Edits to a nanobody modelled against Desulfobulbus oligotrophicus glutaredoxin

The binder covered a largely nonpolar surface of glutaredoxin from Desulfobulbus oligotrophicus, made up of strand, helix and loop residues and extending to the C-terminal end of the sequence shown. The binder was a nanobody (VHH) of 122 residues. All structures and binding outcomes here came from computation, and none was measured.

Target sequence: MDAKKNTLAAEDAWNLLRTARQVLVARGKNFQVFAPQTDSKEDLLAKALGRTGNLRAPTIRINDEIWVGFSESLYARLPG

Starting nanobody: QVQLVESGGGLVQAGGSLRLSCAASGSGGSSYFYGWYRQAPGKQRELVAVIFDDGSVVYADSVEGRSTISSDNAKNTVYLQLSSLKPEDTAVYYCNALFKESPENPLNDLYWGQGTQVTVSS

A model of the two together, with the target as the first chain:
Amino acid sequence: MDAKKNTLAAEDAWNLLRTARQVLVARGKNFQVFAPQTDSKEDLLAKALGRTGNLRAPTIRINDEIWVGFSESLYARLPG
Amino acid sequence: QVQLVESGGGLVQAGGSLRLSCAASGSGGSSYFYGWYRQAPGKQRELVAVIFDDGSVVYADSVEGRSTISSDNAKNTVYLQLSSLKPEDTAVYYCNALFKESPENPLNDLYWGQGTQVTVSS
């Protein structure tokens, strides 16, 4: 196991995710909402990182939110 | 800055087919993925299909088996082939483009087209 490589990916992901007011992480057809300011960093990263230790694709920023992964319910909420 | 123009909508009989096009133009070099959405009168906009930059695709349950999304990168155009159309598919169809967020490039880009009307008569 390359723990050093996974640590760098996780910290890069955290540095991005903590800039958002909320992080919405796709789960099946739905999503789970995290507040990086108050929720556990470990819990958020456990959901937001893929099996390679990198942020799940796709990842986008919409206003003050970051969306990780894809789900139909999540992308039904695009503004505009 | 990306501009999106949809075309290919129109009036079609139930059971028929249409091919919608979304031509993208503007500043290039950004990583975008594209989707098709639709909005029927008095309803919320809903997802139809998404194509990602690696070529993988996702379809909404309501159009599964009746739609195909594809892209022609040389023409900067995304297509939605609709078949076995039903009156409930009547809607304005919109394409969009989204920039992928990454730790190295945190951008906030979302672009919508003006829409193309699809009307399916019974």

Residues are numbered sequentially along each chain, without an antibody numbering scheme. Each mutant was built from the best design so far, called the reference, and compared with it. The starting nanobody was the initial reference.

The first mutant changed L to A at position 98 and P to A at position 106, both in CDR3, and was predicted to bind more weakly. Binder L98 had rested against target I60, while binder P106 had only grazed target L16 and R61. The mutant could not be placed reliably on the target, so its contacts offered no explanation. It was discarded.

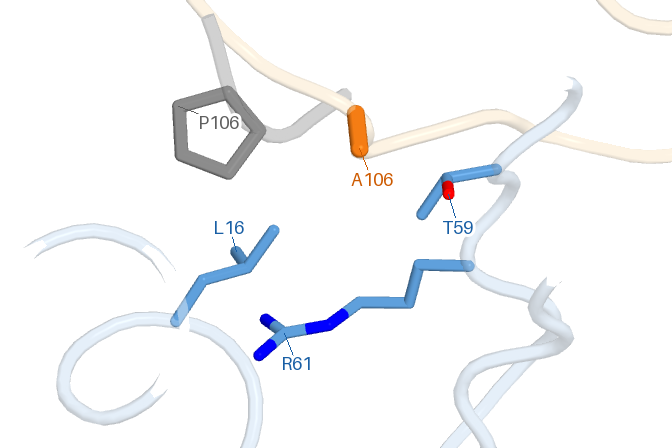
P to A at position 106 near target L16, T59 and R61, with the old side chain in gray, the new one in orange and target residues in blue. In every panel, a dashed line is a polar contact in that particular model; the description keeps to bonds found in a majority of the models.

A single CDR3 edit, L to V at position 107, gave a mutant predicted to bind more tightly. The leucine had brushed target R61, and the shorter valine made no lasting contact, so the contacts did not account for the gain. This mutant became the reference.

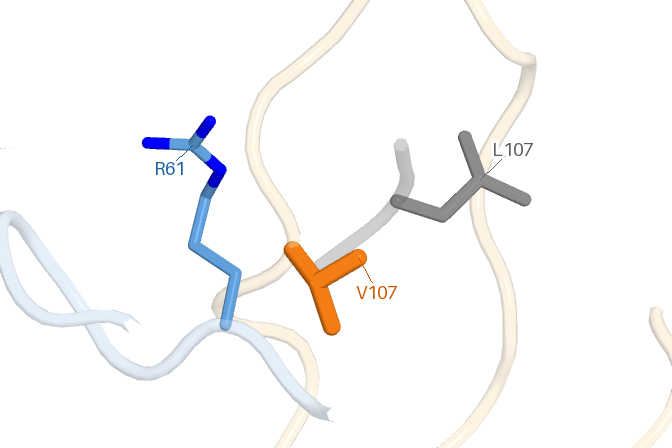
L to V at position 107, with target R61.

With F to D at position 33 in CDR1 and L to A at position 98, the nanobody was predicted to bind much more weakly. In the reference, binder F33 lay against target Y75 and L78, and binder L98 against target I60 and I62. No dependable binding arrangement emerged for the mutant, which was dropped. Removing nonpolar surface while placing a charge beside hydrophobic residues was a plausible cause.

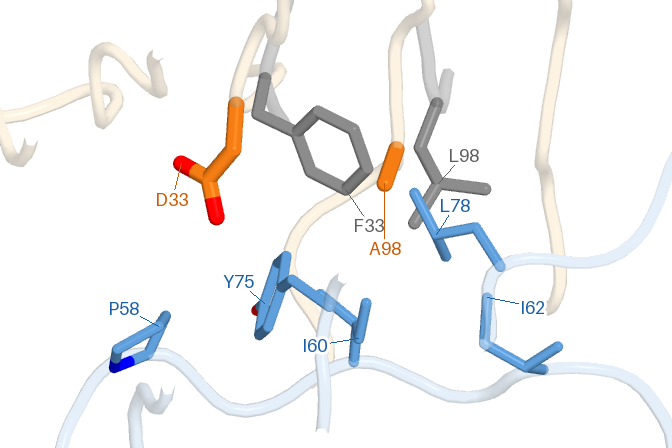
F to D at position 33 and L to A at position 98, with target P58, I60, I62, Y75 and L78.

The mutant with F to Y at position 33 and V to T at position 107 was predicted to bind more weakly. The ring at 33 moved from target Y75 and L78 to P58 and I60, and the threonine just reached target R61. Binder L98 picked up target Y75 and L78, but binder Y37 and F52 lost their hold on Y75, including a hydrogen bond from Y37 to its backbone. That rearrangement may have been costly, and the reference stood.

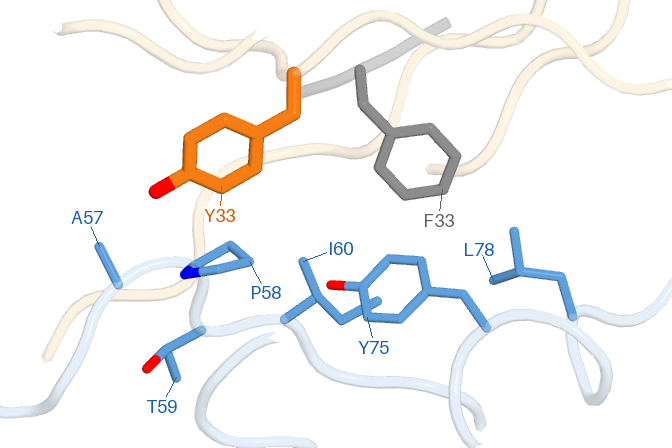
F to Y at position 33, with target P58, I60, Y75 and L78.

Two CDR1 edits, Y to W at position 32 and F to I at position 33, left the nanobody predicted to bind about as tightly as before. The tryptophan gave up the tyrosine's contact with target I60. The isoleucine only skimmed that residue and no longer reached target Y75 or L78. These CDR1 contacts therefore appeared dispensable in this setting. Neither edit was kept.

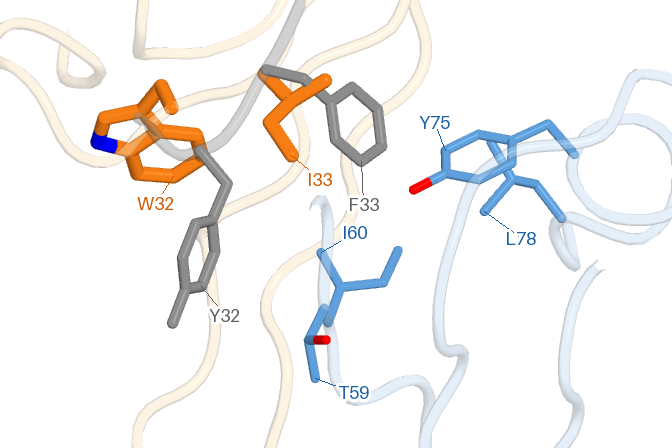
Y to W at position 32 and F to I at position 33, with target T59, I60, Y75 and L78.

Changing Y to N at position 32 and L to F at position 110 in CDR3 produced a mutant predicted to bind more weakly. The asparagine retained only slight contact with target I60 and R61. The phenylalanine kept target P79 but exchanged L78 for I62 and W67, and binder W112 lost its hydrogen bond to the backbone of target P79. The larger ring may have disturbed this end of the interface. The mutant was set aside.

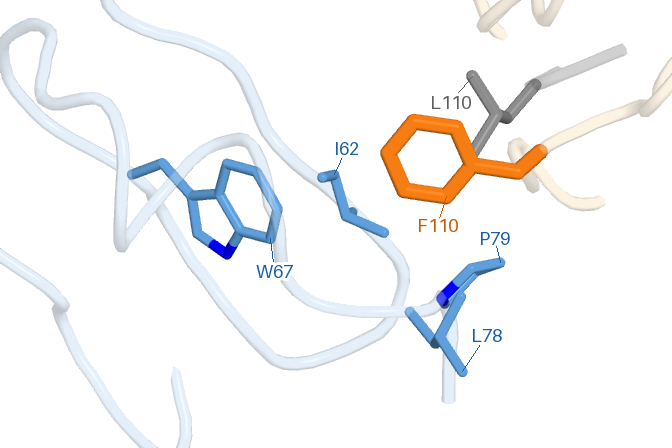
L to F at position 110, with target I62, W67, L78 and P79.

The mutant combining N to A at position 108 in CDR3 with L to V at position 110 was predicted to bind more tightly. The nanobody settled in a different orientation. Where the asparagine had made no stable contact, binder A108 formed a main-chain hydrogen bond with the backbone of target T59, a strand residue. Position 110 went from target L78 and P79 to I60 and L78, and binder Y32 gained target A57 and P58. Smaller side chains may have let CDR3 approach the strand, although the edits could not be credited separately. Both entered the reference.

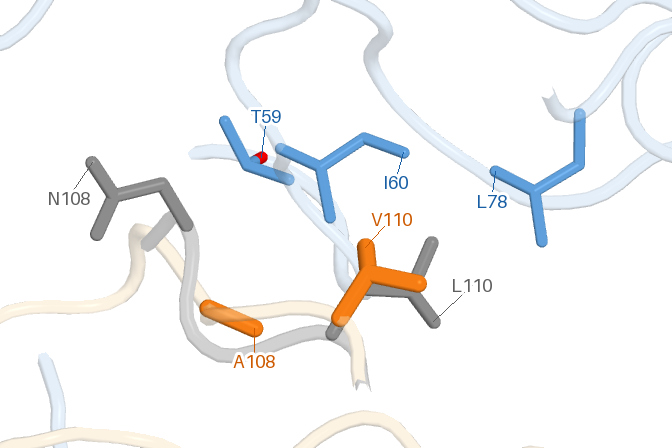
N to A at position 108 and L to V at position 110, with target T59, I60 and L78 and the old binder superimposed on the new pose.

Introducing F to Y at position 33 together with V to Y at position 58 in CDR2 yielded a mutant predicted to bind more tightly. Position 33 kept target F70 and Y75 but lost P58. The valine at 58 had touched only target F70, whereas the tyrosine also lay against target E72 and hydrogen-bonded to it. A ring with a hydroxyl suited these neighbouring aromatic and acidic residues and may have contributed. This mutant replaced the reference.

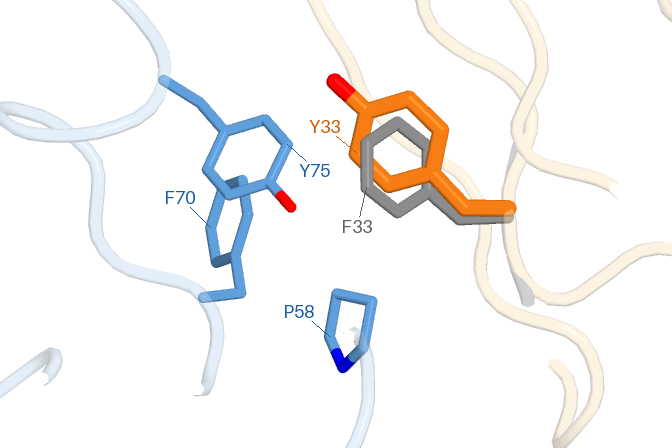
F to Y at position 33, with target P58, F70 and Y75.

After Y to L at position 33 and F to I at position 99 in CDR3, the nanobody was predicted to bind more tightly. The tyrosine had sat against target F70 and Y75, while the leucine only grazed target P58 and F70. Position 99 had no persistent target contact before or after, and the contacts left the improvement unexplained. Both edits were carried forward into the new reference.

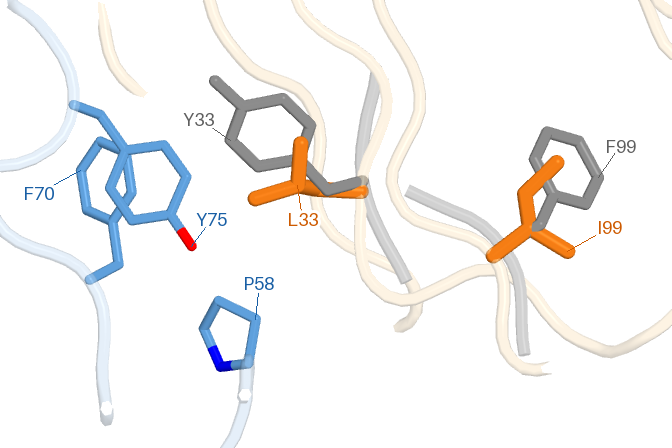
Y to L at position 33 and F to I at position 99, with target P58, F70 and Y75.

The mutant with L to I at position 33 and V to L at position 110 was predicted to bind far more weakly. Position 33 lost its faint contacts, and position 110 moved from target I60 and L78 back to L78 and P79. Binder Y32 also left target A57 and P58. Since isoleucine at 33 had been tolerated earlier, the longer side chain at 110 was the likelier cause, though this was not isolated. The reference was retained.

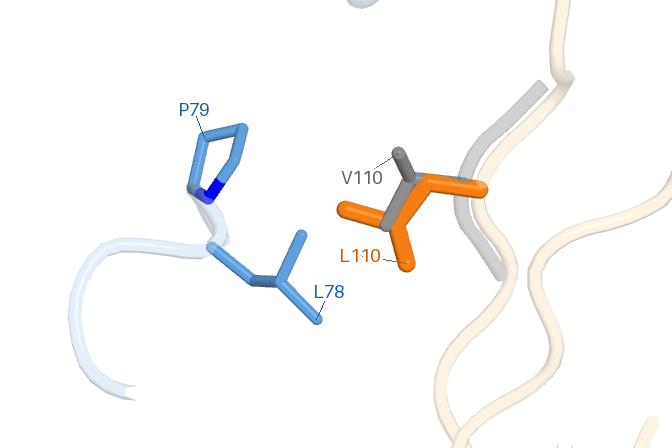
V to L at position 110, with target L78 and P79 and the old binder superimposed on the new pose.

Edits of Y to R at position 58 and V to A at position 107 gave a nanobody predicted to bind much more weakly. The arginine kept target F70 but did not engage E72, despite their opposite charges. Binder V107, which in this reference rested against target L16 and I60, gave way to an alanine touching R61 instead. The nanobody changed orientation, perhaps because both sites lost their hold. Neither edit was adopted.

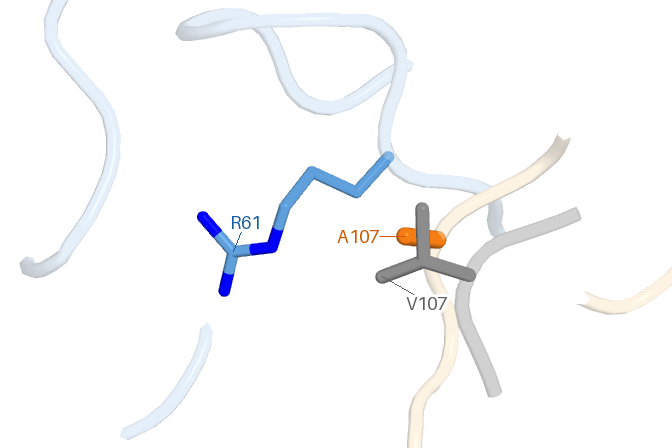
V to A at position 107, with target R61 and the old binder superimposed on the new pose.

A mutant carrying Y to M at position 58 and N to M at position 96 in CDR3 was predicted to bind about as well as the reference. Binder M58 still covered target F70 and E72, without the hydrogen bond, and binder M96 made fuller contact with target L78 than the asparagine had. Either that hydrogen bond mattered little or the added packing offset its loss. The reference did not change.

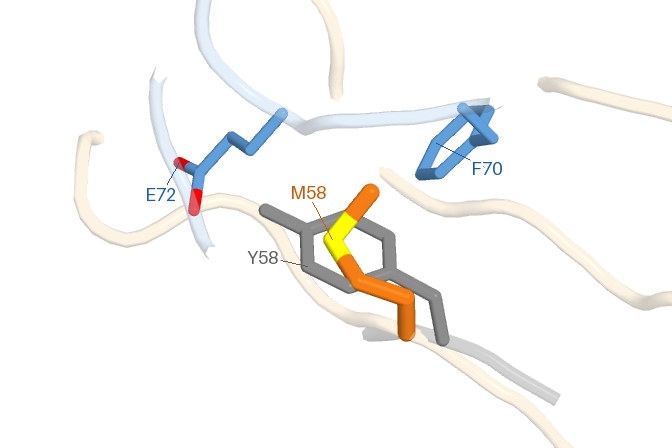
Y to M at position 58, with target F70 and E72.

With V to Q at position 107 and A to F at position 108, the nanobody was predicted to bind far more weakly. The glutamine traded target L16 and I60 for R61. The phenylalanine reached target I60, but the backbone hydrogen bond to target T59 disappeared. Larger side chains may have kept this part of CDR3 from lying along the strand. The mutant was discarded.

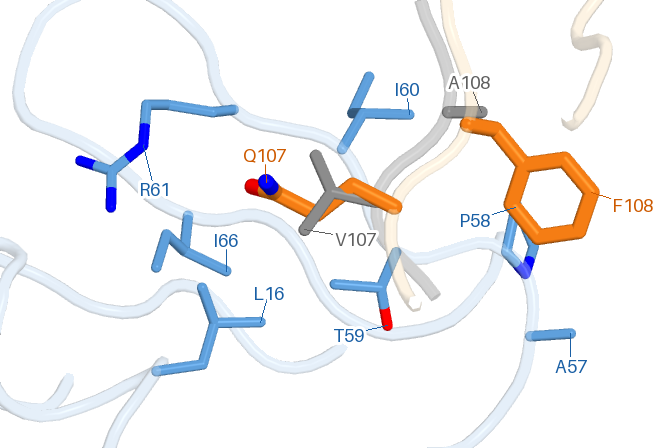
V to Q at position 107 and A to F at position 108, with target L16, T59, I60 and R61.

The pairing of Y to D at position 32 and L to A at position 98 was predicted to bind neither more tightly nor more weakly. The aspartate kept target P58 but lost A57. The alanine only skimmed target P58 and I60, whereas the leucine had lain against both and against Y75. Binder L33 gained contact with target P58 and Y75, possibly compensating. Leucine at 98 thus seemed nonessential here, but the reference was kept.

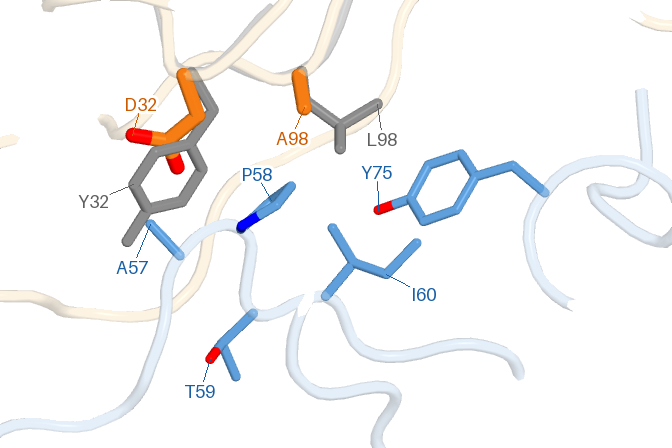
Y to D at position 32 and L to A at position 98, with target A57, P58, I60 and Y75.

Changing N to D at position 96 and A to N at position 108 gave a mutant predicted to bind much more weakly. The aspartate lost a faint contact with target L78, the restored asparagine lost the backbone hydrogen bond to target T59, and the nanobody sat differently on the target. The result fitted a preference for alanine at 108, although a charge near the target's nonpolar surface could also have contributed. Both edits were dropped.

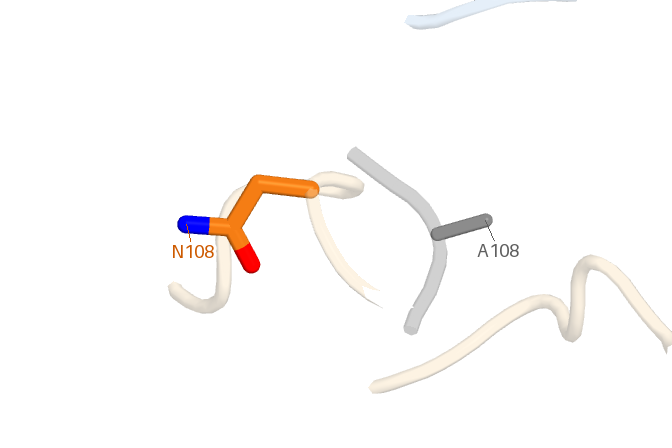
A to N at position 108, with the old binder superimposed on the new pose and no target residue near enough to be drawn.

The mutant with Y to R at position 32 and L to F at position 33 was predicted to bind about as tightly as the reference. The arginine lost the tyrosine's contacts with target A57 and P58, and the phenylalanine, replacing a marginally engaged leucine, took them over. Either position seemed able to cover this patch. The reference remained in place.

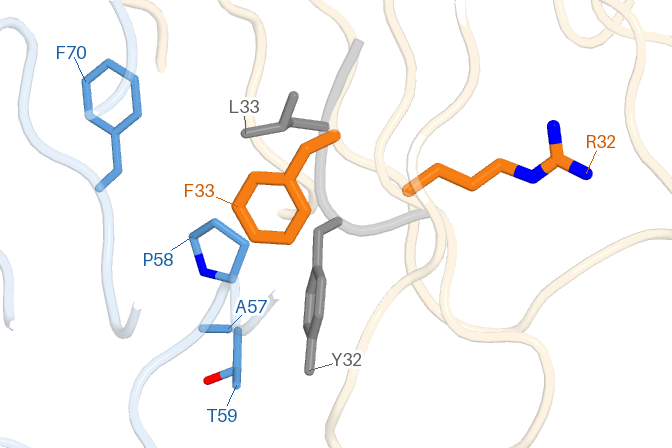
Y to R at position 32 and L to F at position 33, with target A57, P58, T59 and F70.

On its own, L to M at position 98 left the nanobody predicted to bind more weakly. The methionine kept target I60 and Y75 but exchanged P58 for L78, while binder V110 lost its contact with that same leucine. The longer, more flexible side chain may have intruded on its neighbour's space. The edit was not kept.

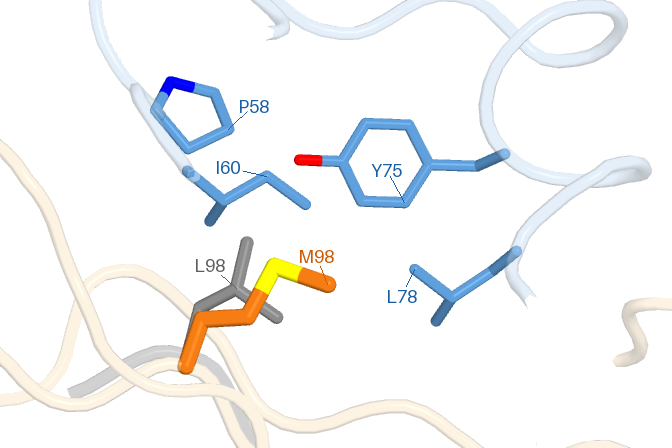
L to M at position 98, with target P58, I60, Y75 and L78.

The nanobody bearing L to E at position 33 and P to Q at position 106 was predicted to bind far more weakly. The glutamate pressed against target P58, which the leucine had only brushed, and the glutamine added target L16 to the proline's contact with L55. Binder Y37, however, lost its hydrogen bond to the backbone of target Y75. A charge against nonpolar surface, or a looser CDR3 without proline, may have been responsible. The reference stood.

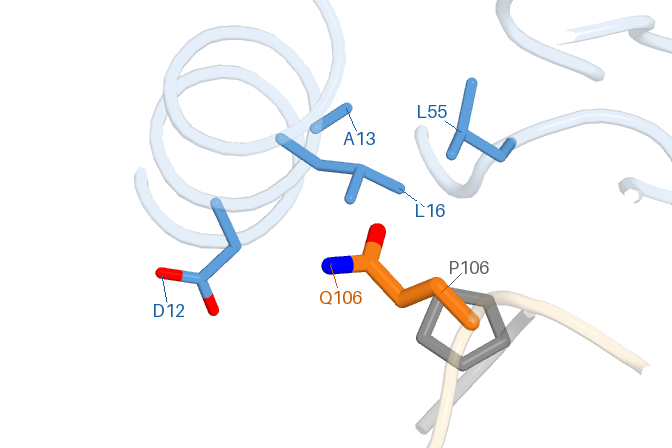
P to Q at position 106, with target D12, A13, L16 and L55.

The best design overall was the ninth mutant, which differed from the start by carrying L33, Y58, I99, V107, A108 and V110. It was predicted to bind far more tightly than the starting nanobody, with a confidently modelled interface.

Final nanobody: QVQLVESGGGLVQAGGSLRLSCAASGSGGSSYLYGWYRQAPGKQRELVAVIFDDGSVYYADSVEGRSTISSDNAKNTVYLQLSSLKPEDTAVYYCNALIKESPENPVADVYWGQGTQVTVSS

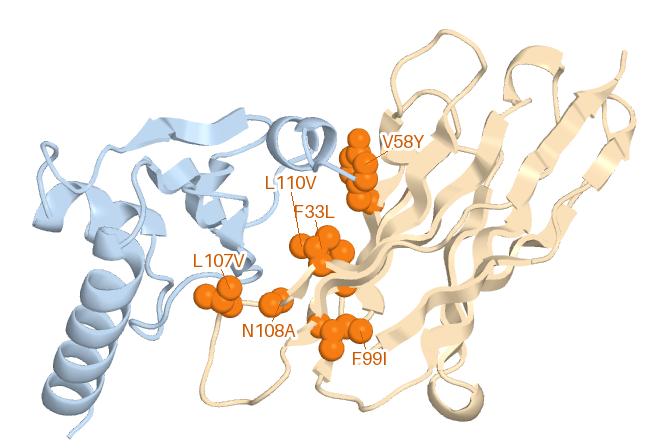
The final complex, with the target in pale blue, the binder in pale orange and side chains that differ from the start as orange spheres.

For this target, the predictions favored compact, nonpolar CDR3 side chains along the strand. Binder V107 met target L16 and I60, binder A108 hydrogen-bonded through its backbone to target T59, and binder V110 met target I60 and L78. Binder L98 covered target P58, I60 and Y75, with alanine tolerated in only one setting. Around target F70, the favored design placed binder L47, V50, F52 and Y58, the last also reaching target E72, and methionine at 58 was tolerated alongside M96. Binder framework residues Y37, R45 and W112 hydrogen-bonded to the backbones of target Y75, L78 and P79, respectively, but were never edited. In CDR1, position 32 accepted varied side chains, while the predictions leaned toward a nonpolar residue at 33.

The predictions disfavored methionine at binder position 98. They also argued against acidic residues at 33 and 96, arginine at 58, replacing the proline at 106, polar residues or alanine at 107, and larger side chains at 108 and 110, though these were tested only in pairs of edits and remained less certain.